Side-chain requirements of a minibinder for a DUF2007 domain-containing protein

A methionine on a β-strand lies at the centre of the site considered here, on a DUF2007 domain-containing protein from Bdellovibrionota. A helical minibinder of 74 residues is modelled against it. All structures and outcomes described below are computed predictions, and none has been checked by experiment.

Target sequence: MEGAVDRFVVITTTSEQVLANKTCQAIEDAGIPVMLDHRQIGSGQRFASGFRVLVPSQHSQTAQRLAQATSSAYYVTSATSAI

Starting binder: PSEEEIVRIIMRGLRREFRRRGGALGPTAVFEFAIQTIQQLAPSVSEEEVNEILRRVFRRWNRLEERYRERRAQ

Here is the predicted structure of the unmutated complex.
Amino acid sequence: MEGAVDRFVVITTTSEQVLANKTCQAIEDAGIPVMLDHRQIGSGQRFASGFRVLVPSQHSQTAQRLAQATSSAYYVTSATSAI
Amino acid sequence: PSEEEIVRIIMRGLRREFRRRGGALGPTAVFEFAIQTIQQLAPSVSEEEVNEILRRVFRRWNRLEERYRERRAQ
């Protein structure tokens, strides 16, 4: 019976493919199913890439913590001289 | 059926539908197809087994979708 895995939820979004990939890697390393959804945001002449990271709802809290830690580490690297 | 066979069957159906829709197959549809297929083939599997099957399917799906996206970007 699949009652515990009812929904697939977005836990974070980003426009940066490198961050999205690192986030998915961290979640996979924790043994959590994770899916990366790439959407084009915008219309007309311009397209912006958007990445949505999704996990089963039962793992959302753990995945959110992993995503936040990944994001913090990612941006610390780009801001190392200021911190 | 083995977990490997279930994963293979799911991926075959997902690849077919992905091509049919020209790449317009989103994560909700992938998840629902995987769950429905597990229920048909092995309704008595544990939640741990479902989780492992999903993890393996999603990993392969992410690679497939990435390859399609790269091809379209050219």

Initially, the binder surrounds this methionine, Met35, with Pro27 and Val30 from helix 2 and Phe58, Trp61 and Asn62 from helix 3. Nearby, target Pro33 meets binder Asn51, Leu54, Arg55 and Phe58. Each variant introduces one or two swaps into the template, meaning the best design so far.

V30I+F58H ranks lower than the starting design. Binder Val30 rests on target Met35, while Phe58 spans target Phe8, Pro33, Val34 and Met35. The variant cannot be placed reliably on the target. A polar histidine may suit this hydrophobic patch poorly, or isoleucine may crowd it, but the two effects cannot be separated.

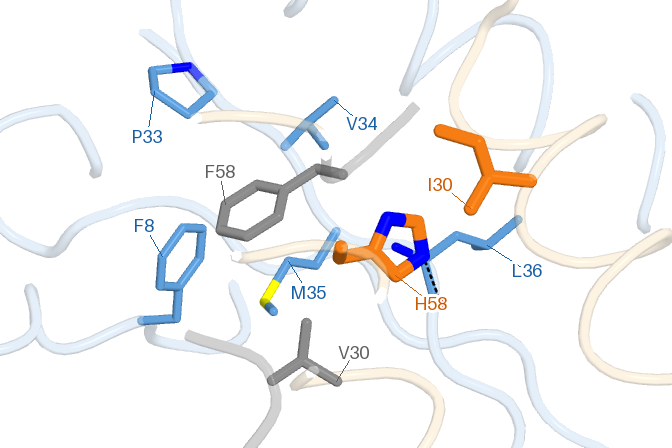
V30I+F58H beside target Phe8, Pro33 and Met35, with old side chains in gray, new ones in orange and target residues in blue. Each close-up shows one of several predicted models, with close polar atoms joined by dashes; the text follows the consensus of the predictions, so the two can differ.

F31Y is predicted to weaken binding, so the starting design remains the template. Binder Phe31, in helix 2, lies against target Val5 and Phe8. Tyrosine adds only a hydroxyl, yet the binding mode becomes uncertain, leaving no contacts to explain the loss.

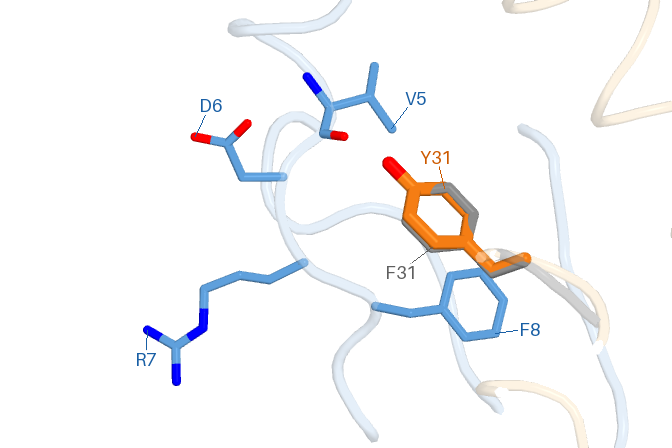
F31Y, laid onto the earlier design's pose, with target Val5, Asp6, Arg7 and Phe8.

With T28E, predicted affinity increases greatly. Thr28 in binder helix 2 has no stable partner, whereas the longer, negatively charged glutamate forms a salt bridge with target Arg52. Binder Asn51 also gains a hydrogen bond to target His59. Both additions plausibly contribute, and this variant becomes the template.

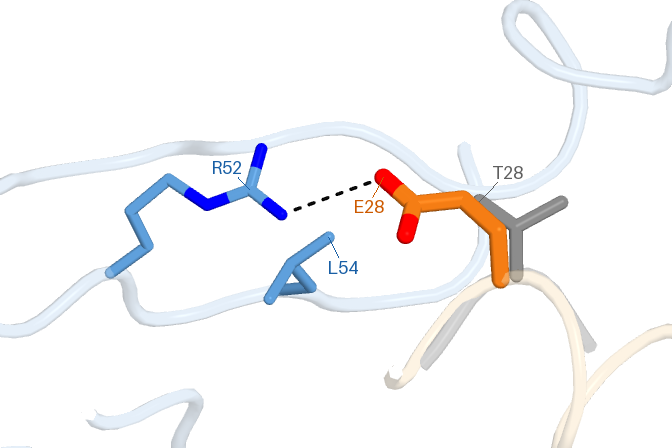
T28E with target Arg52 and Leu54.

The modelled interface deteriorates sharply with N51L+R55K. In the template, binder Asn51 hydrogen-bonds to target His59 and the backbone of target Gly31, while binder Arg55 lies along target Gly31, Ile32 and Pro33. No dependable complex emerges for the variant. Leucine cannot form those hydrogen bonds, and lysine keeps arginine's charge without its broad, flat end, so either swap could be responsible.

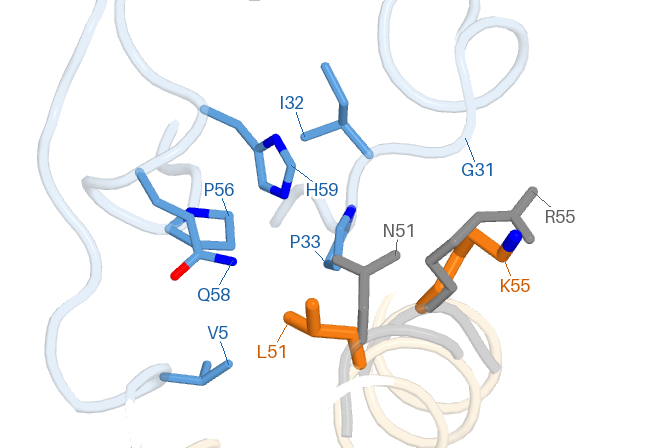
N51L+R55K with target residues including Gly31, Ile32, Pro33 and His59.

G26S+F31Y ranks higher and is carried forward. Binder position 26, in a loop, makes no lasting contact as glycine or serine. Phe31 by now touches target Arg7 and Phe8, and tyrosine extends this packing to target Pro56, although binder Glu28 loses its salt bridge. Since F31Y alone was unfavorable earlier, its effect may depend on Ser26 or Glu28, or the gain may come from serine itself.

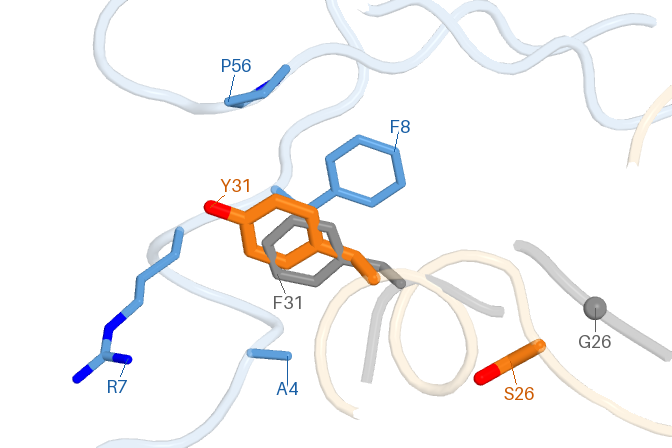
G26S+F31Y with target Ala4, Arg7, Phe8 and Pro56.

S44H+R72V is predicted to be harmless, but brings no gain and is not kept. Neither binder position, in a loop and helix 3 respectively, engages the target before or after. A hydrogen bond from binder Arg55 to the backbone of the target's own Glu28 disappears at no evident cost.

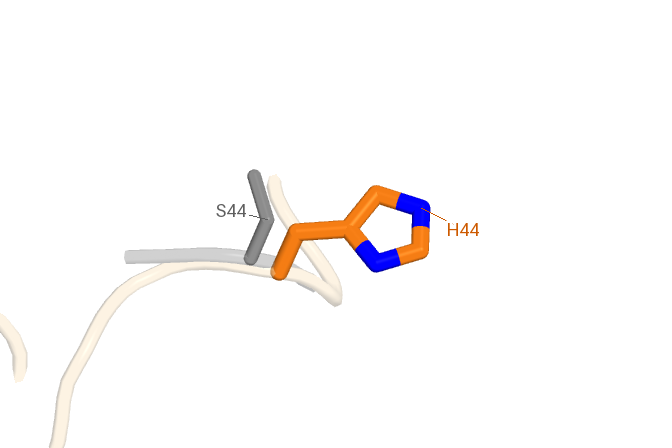
S44H, with no target residue close enough to draw.

Predicted affinity decreases steeply with E28L+R55V. In this template, binder Glu28 touches target Val5, and binder Arg55 bonds to the backbone of target Glu28 while covering target Gly31 to Pro33. The variant has no well-defined docking arrangement. Both swaps replace charged side chains with hydrophobic ones, and valine is probably too short to cover the same stretch.

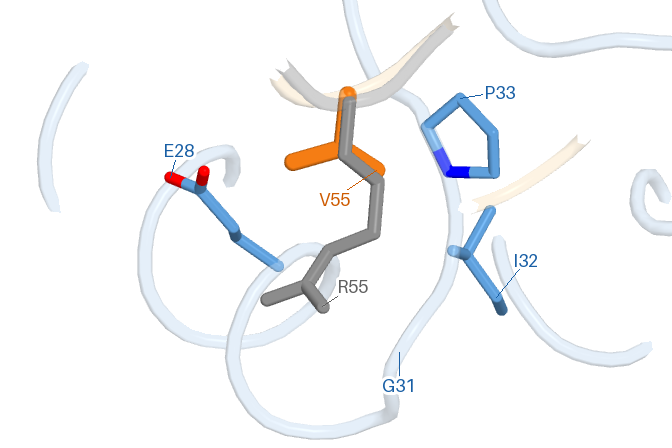
R55V, laid onto the earlier design's pose, with target Glu28, Gly31, Ile32 and Pro33.

A29E leaves predicted affinity about the same, and the template stands. Although it adjoins binder Glu28 in helix 2, position 29 finds no steady partner with either side chain. Adjacent helical residues point about 100° apart, which may explain why this glutamate adds nothing.

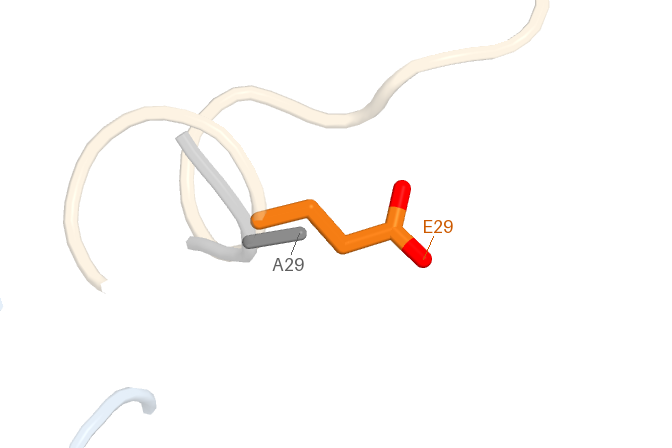
A29E, with no target residue within drawing distance.

I9T ranks level with the template and is not adopted. Neither isoleucine nor threonine at this helix 1 position holds a target contact. Elsewhere, binder Glu28 regains its bridge to target Arg52 and binder Arg55 loses its backbone hydrogen bond, without a net effect.

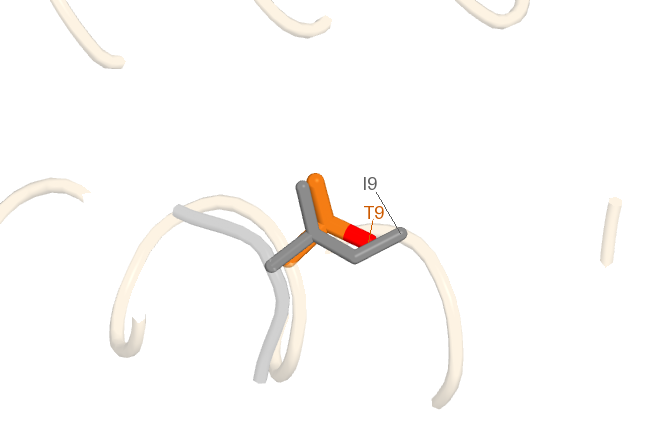
I9T, with no target residue near enough to show.

Y31F+E47V is predicted to be very harmful. Binder Tyr31 sits against target Arg7, Phe8 and Pro56, whereas Glu47 in helix 3 has no regular target contact. The variant's placement is unresolved. The hydroxyl may matter in this background, but valine, which favors helices less than glutamate does, could also disturb the binder.

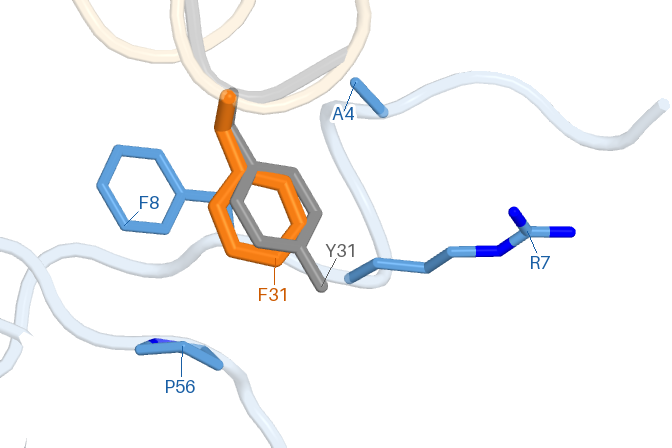
Y31F, laid onto the earlier design's pose, with target Ala4, Arg7, Phe8 and Pro56.

V30L+R55G ranks far lower. It alters both the binder's Val30 contact with target Met35 and its Arg55 contacts with target Glu28 and Gly31 to Pro33, and no trustworthy pose results. Glycine removes the side chain and tends to loosen helices, while leucine may fit poorly against the methionine.

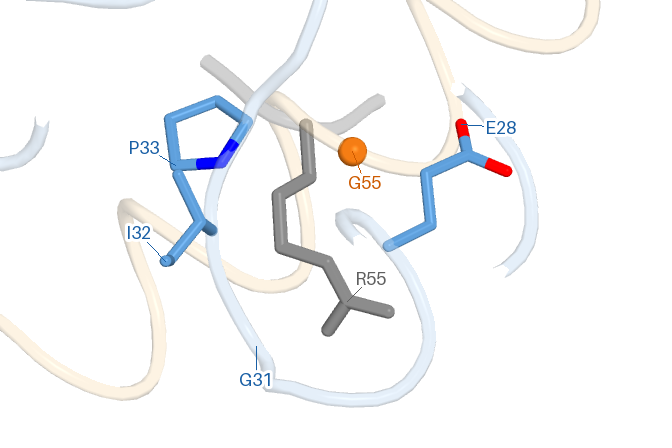
R55G with target Glu28, Gly31, Ile32 and Pro33.

The modelled interface is essentially unchanged by R67E, which is set aside. Neither residue at this helix 3 position contacts the target consistently, which probably explains why a charge reversal is tolerated.

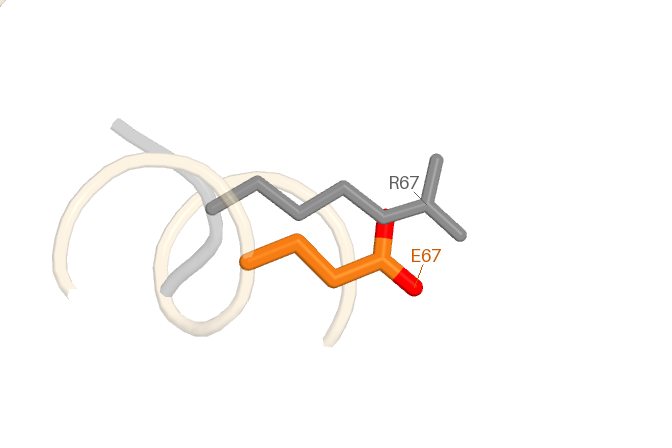
R67E, with no target residue in drawing range.

V7A+E65M is predicted to strengthen binding and becomes the template. Neither position, in binder helices 1 and 3, has a persistent target contact before or after. Binder Glu28 recovers its bridge to target Arg52 and binder Arg55 loses its backbone hydrogen bond. The same exchange accompanied I9T without benefit, so the contacts do not explain this gain.

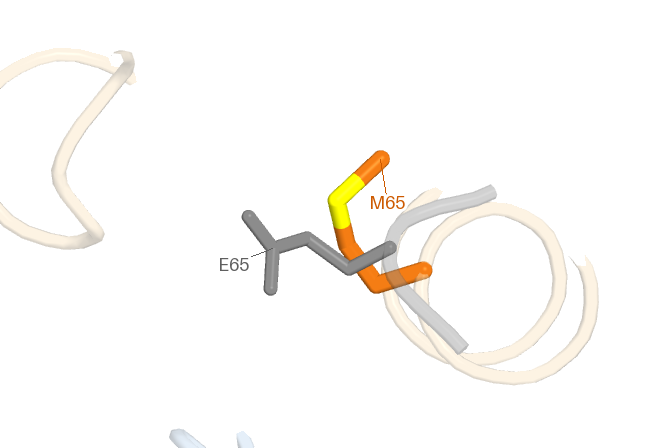
E65M, with no target residue close enough to appear.

With Y31Q, predicted affinity decreases greatly. Binder Tyr31 packs against target Arg7, Phe8 and Pro56; glutamine retains Phe8 and adds a hydrogen bond to the backbone of target Asp6. Binder Asn51 also loses its bond to target His59. The new polar contact apparently cannot make up for these losses, suggesting that this surface prefers a broad aromatic ring.

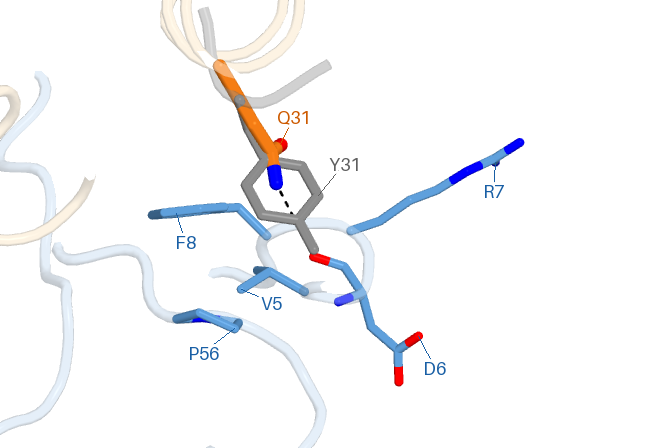
Y31Q with target Val5, Asp6, Arg7, Phe8 and Pro56.

E28N+F58W makes the modelled interface deteriorate severely, and the binder no longer settles into a credible position. Neutral asparagine cannot reproduce the salt bridge from binder Glu28 to target Arg52. Tryptophan may be too large for the space that binder Phe58 fills among target Phe8, Pro33, Val34 and Met35. Their separate contributions are unknown.

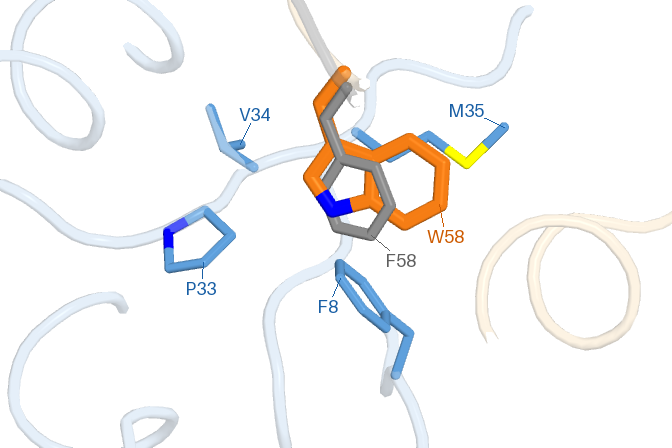
F58W with target Phe8, Pro33, Val34 and Met35.

T37I+R69H ranks about the same as the template and is not retained. Binder position 37, in helix 2, has no stable target contact either way. In helix 3, His69 preserves the packing of Arg69 against target His38 but lacks its hydrogen bond, which therefore seems dispensable. Meanwhile, binder Arg55 regains its backbone bond and binder Glu28 loses its bridge.

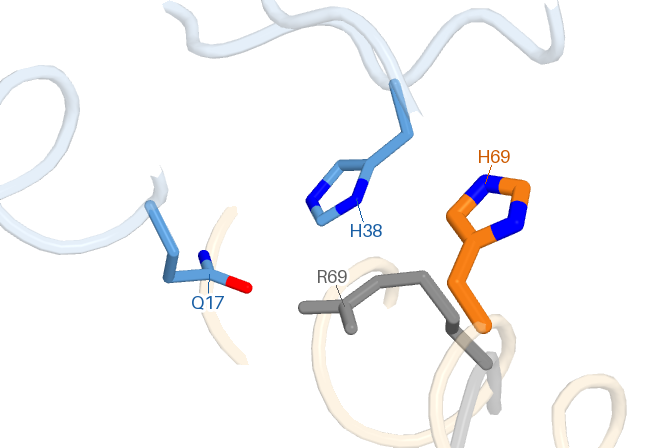
R69H with target Gln17 and His38.

The best design overall carries V7A+G26S+T28E+F31Y+E65M. It ranks far higher than the start, and its interface is predicted with confidence.

Final binder: PSEEEIARIIMRGLRREFRRRGGALSPEAVYEFAIQTIQQLAPSVSEEEVNEILRRVFRRWNRLMERYRERRAQ

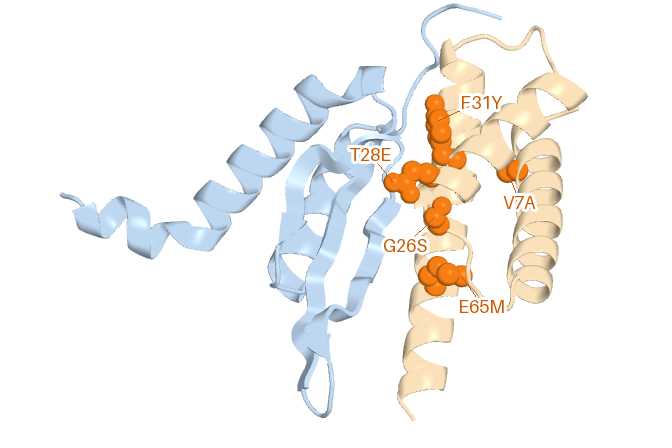
The final complex, with the target in pale blue, the binder in pale orange and side chains that differ from the start as orange spheres.

The predictions favor a hydrophobic cover over target Pro33 and Met35, supplied by binder Pro27, Val30, Leu54, Phe58 and Trp61, with Asn62 hydrogen-bonding to the backbone of target Val34 and Leu36. Of these binder residues, only Val30 and Phe58 were varied. Beside them, binder position 31 needs an aromatic ring against target Arg7 and Phe8, with tyrosine favored in the design that also carries Ser26 and Glu28.

Around this core, the models prefer polar partners. Glutamate at binder position 28, within reach of target Arg52, is the clearest single gain, although its salt bridge comes and goes. Binder Asn51 bonds to target Gly31 and His59, and binder Arg55 and Arg59 pair with target Glu28 in the final complex. Against target His38, either arginine or histidine appears adequate at binder position 69.

The predictions argue against replacing the ring at binder position 31 with glutamine. On the evidence of paired swaps only, they also discourage enlarging Val30, exchanging Phe58 for histidine or tryptophan, and replacing the binder's Glu28, Asn51 or Arg55.